A binder for this site on the Mth938 domain-containing protein faced a mixed chemical problem. The surface was built mostly from loops, and it placed greasy tryptophan and methionine side chains among positive charges and backbone groups able to form hydrogen bonds.

The target sequence: MASPTIASLSWGQMKVQGSTLTYKDCKVWPGGSRAWDWRETGTEHSPGVQPADVKEVAEKGVQTLVIGRGMSEALKVPPSTVEYLQKQGINVRVLQTEQAVKEYNALVAQGVRVGGVFHSTC

The starting design, a nanobody: QVQLVESGGGLVQAGGSLRLSCAASGSISIRYDTGWYRQAPGKQRELVAAIDDGDFTYYADSVKGRFTISRDNAKNTVYLQMNSLKPGDTAVYYCNLLESSGYSTYEYWGQGTQVTVSS

Residues are numbered sequentially along each chain, without an antibody numbering scheme. All structures and binding outcomes here were computed, and none was tested at the bench.

At the start, the binder's L47, A50, D52, Y58 and L98 gathered around target W11. Binder D33 and D53 formed salt bridges with target K24, while binder F56 lay against target H45, A74 and C122. Each candidate was made from the parent, meaning the best design up to that point.

Introduced into the starting design, D52E/Y58Q produced a large loss in predicted binding. In the binder's CDR2 loop, D52 had rested on target W11 and C122, and Y58 on W11 and M71. The candidate could not be docked with confidence, so its contacts were unknown. Exchanging a broad ring for a flexible amide plausibly removed useful packing, although the longer acid may also have fitted poorly.

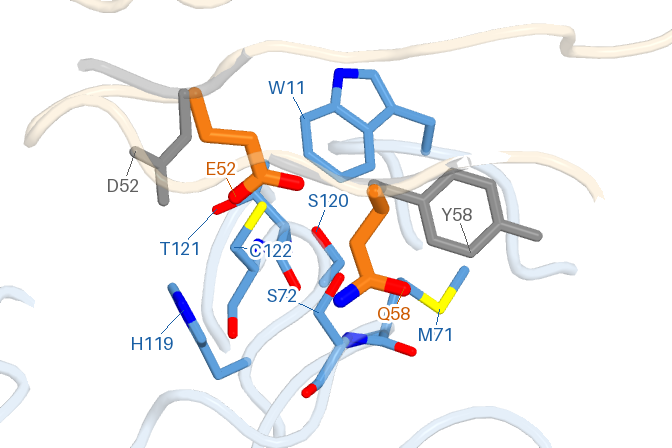
D52E/Y58Q is overlaid on the earlier design's pose near target W11, M71 and C122, with old side chains gray, new ones orange and target residues blue. These views use one predicted model apiece and draw its polar contacts as dashes; the text follows the consensus of the predictions, so the two can differ.

Y103E/S104D seemed to enhance predicted affinity. In CDR3, position 103 only skimmed the target with either side chain. Binder S104 had merely grazed target T22, whereas D104 packed against L21 and hydrogen-bonded to the T22 backbone. Binder T105 also gained a bond to that backbone, while losing its packing on target K24. A short carboxylate is a good acceptor for backbone NH groups, so better anchoring was a likely explanation. This candidate became the parent.

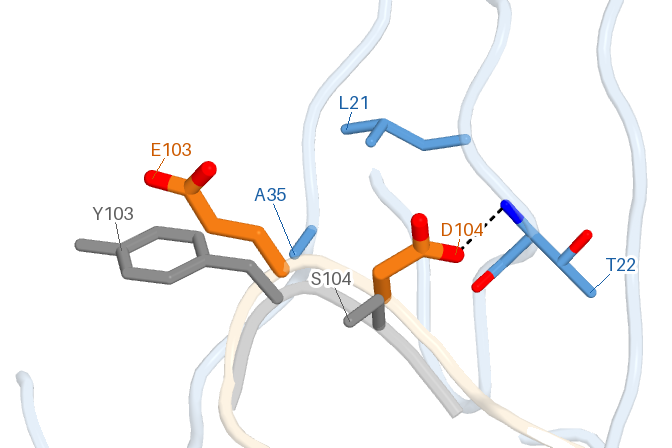
Y103E/S104D is shown beside target L21, T22 and A35.

Between Y58E/L98F and the parent, the predicted advantage went to the parent by a wide margin. No reliable pose emerged. Binder Y58 had covered target W11 and M71, and L98 in CDR3 had fitted against W11, G12 and Q13. A charge beside nonpolar groups could have been costly, as could a rigid ring in the leucine's space.

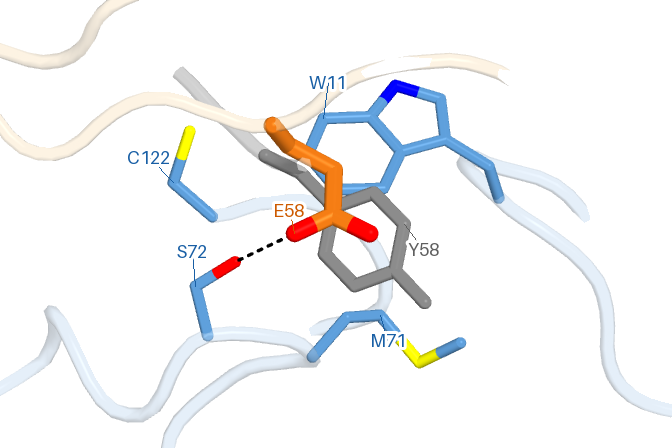
Y58E is shown with target W11, M71, S72 and C122.

G102L/E103W/E107T lowered predicted binding. Binder L102 reached target D37, where glycine had only brushed A35 and R39. W103 kept just a faint touch on target L21, and position 107 stayed marginal to Q13. Leucine offers an aspartate no polar partner, and replacing glycine restricts a loop, so the added bulk may have cost more than it returned.

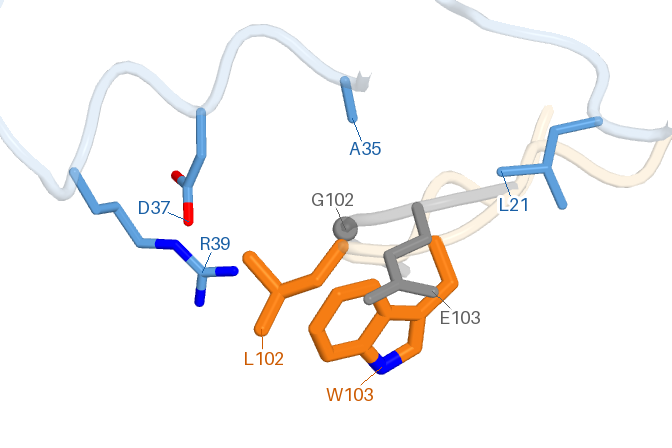
G102L/E103W is shown near target L21, A35, D37 and R39.

Y58F/E103M appeared to leave modelled affinity intact. Binder F58 covered target W11 and M71 as tyrosine had, and M103 was as peripheral as the glutamate. This suggested that the ring at 58 mattered more than its hydroxyl. The parent was kept.

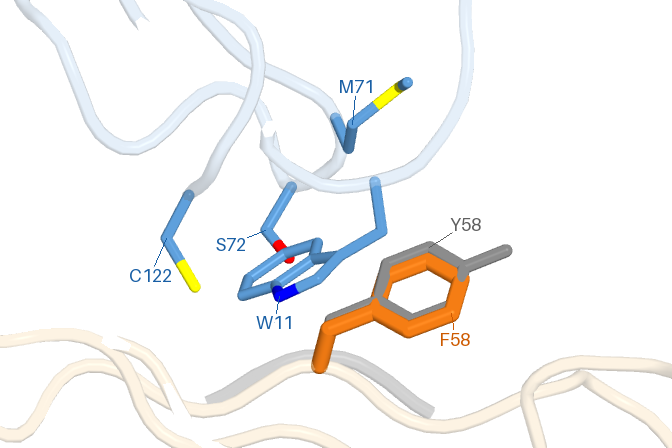
Y58F is shown against target W11 and M71.

Against D52W/T57I/Y58H, the parent held a large predicted advantage. The candidate had no trustworthy pose. Its edits struck three CDR2 contacts at once: D52 on target W11 and C122, a backbone hydrogen bond from T57 to target S72, and Y58 on W11 and M71. Crowding by tryptophan or the smaller, more polar ring at 58 could have contributed, but no edit could be singled out.

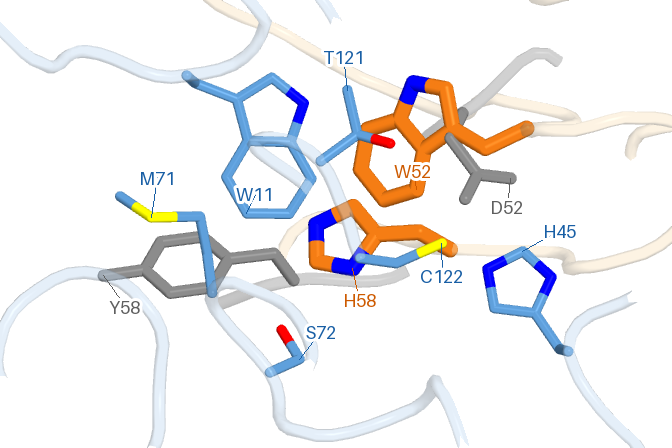
D52W/Y58H is shown among target W11, M71, T121 and C122.

Placed in the parent, A50M/T57W produced a loss in computed binding. Binder M50 still packed on target W11, as alanine had. W57 lost the bond to target S72 and scarcely reached C122, while binder D33 slipped off target T121. The bond had used the main chain of residue 57, so its loss hinted that the larger side chains had shifted the loop.

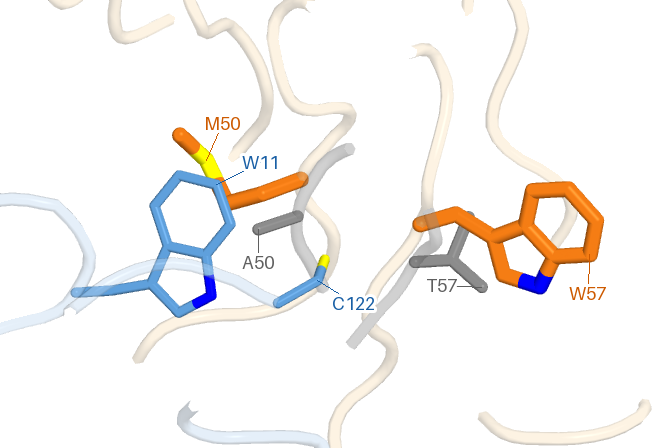
A50M/T57W is shown near target W11 and C122.

D55G/F56Y/T105V seemed to raise predicted affinity. Binder position 55 made no lasting contact before or after, and Y56 kept the ring's packing on target H45, A74 and C122. The visible change was at 105, where valine gave up threonine's side-chain bond to the target T22 backbone, kept the bond between the two backbones, and packed on T22 and K24. Valine has threonine's branched shape and may have suited the hydrocarbon stem of the lysine, though its share of the gain was not isolated. All three edits passed into the new parent.

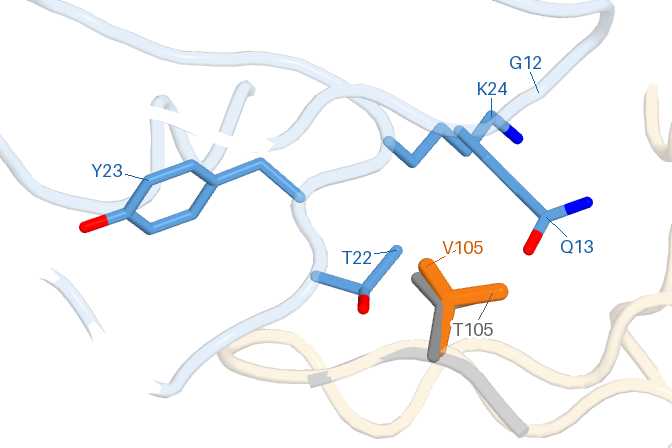
T105V is shown alongside target T22, Y23 and K24.

The prediction for I51Y/D52I/T57I favored the parent. Binder D52, by now packed only on target C122, gave way to an isoleucine that also reached W11 and T121, and binder E103 gained contacts with target L21 and A35. However, Y51 lost a faint touch on W11, I57 lost the bond to S72, and Y58 came off M71. The extra packing apparently did not repay the disturbance along CDR2.

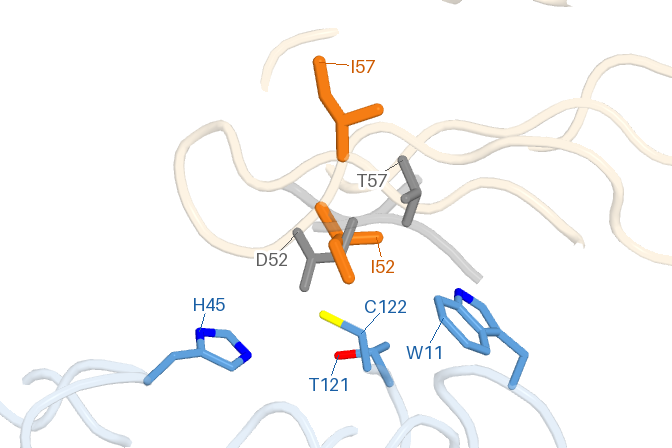
D52I/T57I is shown with target W11, H45, T121 and C122.

D52M/Y56L reduced predicted binding. Binder M52 likewise spread over target W11, T121 and C122, but L56 kept only H45 and C122, letting go of A74. The bond from binder T57 to target S72 and the packing of Y58 on M71 both vanished, although neither residue had been edited. An edit can evidently cost contacts beyond its own position.

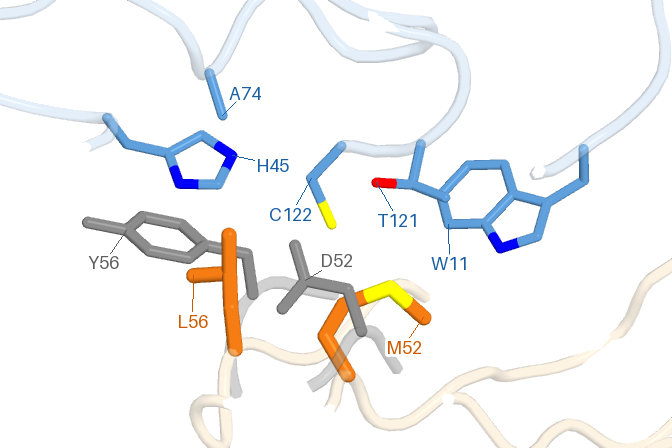
D52M/Y56L is shown with target W11, H45, A74 and C122.

T34S/D104P/E107S seemed to diminish computed affinity sharply. Binder P104 lost the aspartate's packing on target L21 and its bond to the T22 backbone. S107 lost a hydrogen bond that E107 had by then formed with target Q13. Position 34 in CDR1 remained marginal to W11, and binder S100 gained packing on target K24. Proline has no polar side chain and constrains the backbone, so the loss plausibly came from loosening CDR3 at two anchors.

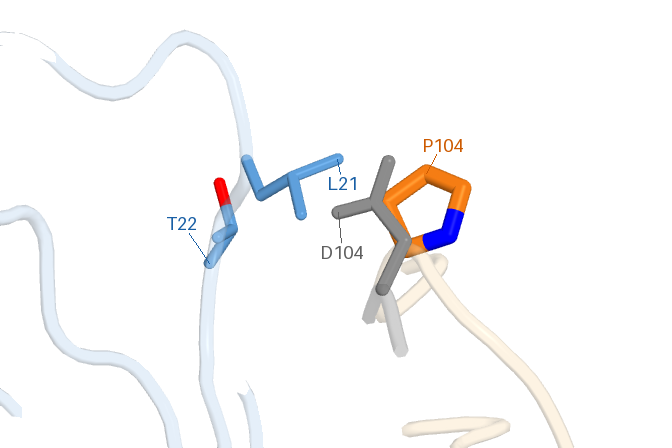
D104P is shown beside target L21 and T22.

Between T34V/E99Q and the parent, the predicted advantage went to the candidate. Binder V34 only grazed target W11, like threonine, and position 99 had no stable contact in either form. Instead, binder E103 settled onto target L21 and A35 and hydrogen-bonded to the A35 backbone. The edits may have changed how CDR3 sat, but their own contacts did not explain the gain. This candidate became the parent.

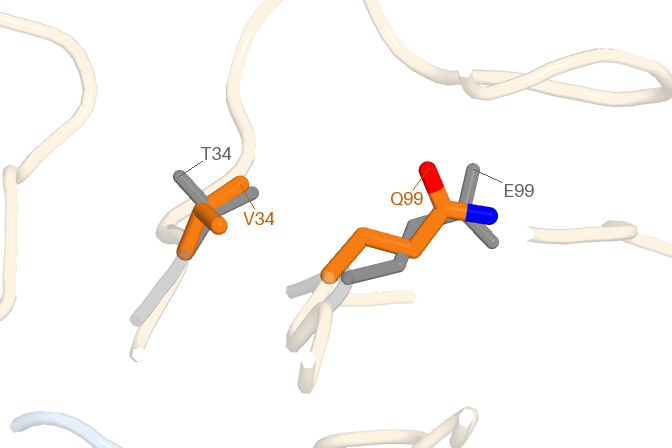
T34V/E99Q is shown with no target residue near enough to be drawn.

R31D/Y56H produced no net change in predicted binding. Binder R31 had sat near the like charge of target R39, and D31 removed that pairing without forming a salt bridge. H56 kept the packing on target H45, A74 and C122. The repulsion may have been mild, and a smaller flat ring seemed adequate at 56. The parent stayed.

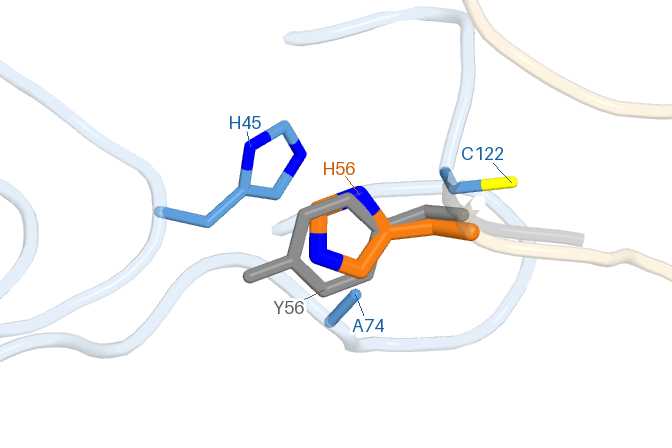
Y56H is shown against target H45, A74 and C122.

S100E/E107D also appeared to leave predicted affinity intact, and was not carried forward. Binder E100 packed on target K24, where serine had made no steady contact, while the shorter D107 lost the hydrogen bond to target Q13. The two changes may have cancelled, or both may have been minor.

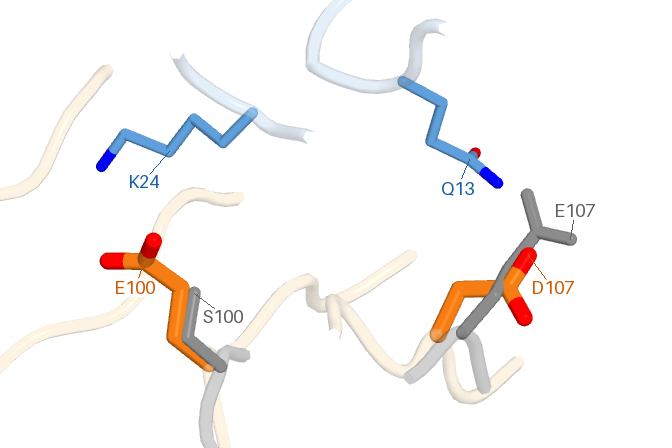
S100E/E107D is shown near target Q13 and K24.

For V105S/E107I, the computed advantage lay with the parent. Binder S105 kept the main-chain pairing with target T22 and added bonds to the G12 and T22 backbones, but surrendered valine's packing on T22, Y23 and K24. I107 swapped the hydrogen bond to target Q13 for packing. Binder Y58 gained target S72, while L98 lost W11. The new hydrogen bonds, which must compete with water, apparently did not make up for what was lost.

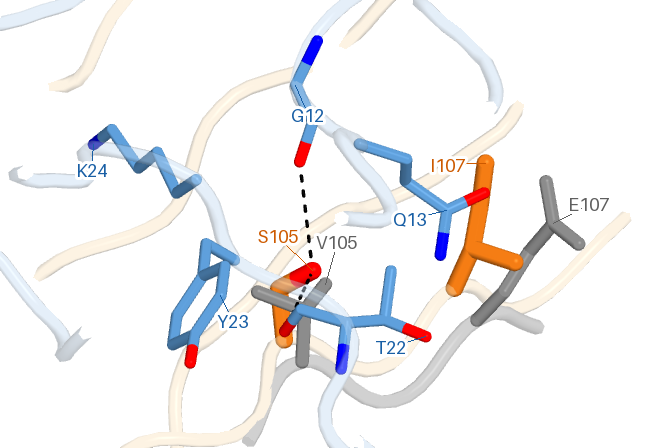
V105S/E107I is shown with target G12, Q13, T22, Y23 and K24.

D52G/T57F produced a loss in modelled binding. Binder G52 hardly reached target C122, F57 lost the bond to S72, and Y58 again left M71. Binder D53 regained a salt bridge with target K24, which had lapsed in the parent, but this was apparently not enough. Like the other replacements at 52 and 57, these may have unsettled CDR2.

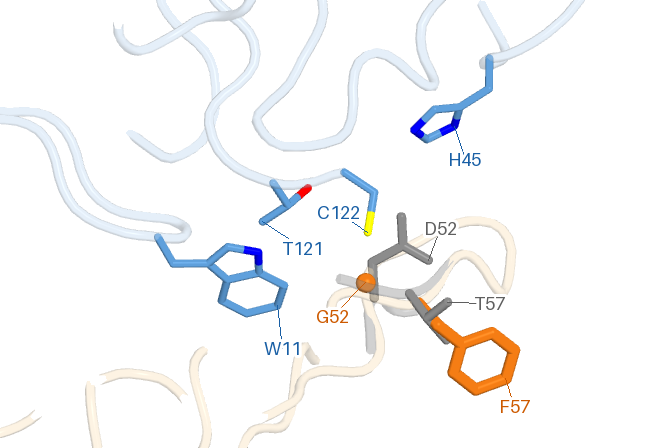
D52G/T57F is shown near target W11, H45, T121 and C122.

The best design overall was therefore the T34V/E99Q candidate, which carried T34V/D55G/F56Y/E99Q/Y103E/S104D/T105V relative to the start. Its interface was modelled with confidence, and its predicted binding was far better than that of the starting design.

Its sequence: QVQLVESGGGLVQAGGSLRLSCAASGSISIRYDVGWYRQAPGKQRELVAAIDDGGYTYYADSVKGRFTISRDNAKNTVYLQMNSLKPGDTAVYYCNLLQSSGEDVYEYWGQGTQVTVSS

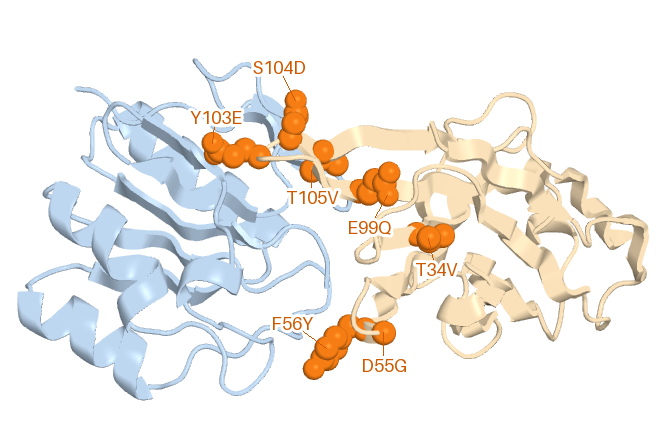
The whole final complex is shown with the target pale blue, the binder pale orange and the side chains that differ from the start as orange spheres.

The predictions favored a binder that enclosed target W11 with L47, A50, L98 and a tyrosine or phenylalanine at 58, which also covered M71. They favored a flat ring at binder 56 against target H45, A74 and C122, with D52 on C122 and T57 holding its backbone bond to S72. In CDR3, they favored a short acid at 104 for the target T22 backbone and a small branched hydrophobe at 105 against T22, Y23 and K24. Binder D33 supplied a lasting salt bridge to K24, while the glutamates at 103 and 107, bonded to target A35 and Q13, seemed more negotiable.

The changes to avoid, on these predictions, were polar replacements at 58, any of the tested substitutions at 52, large hydrophobes at 57, leucine at 56, proline at 104 and serine at 105. Each was tried only alongside other edits, so the warnings that recurred, at 52, 57 and 58, deserved the most weight.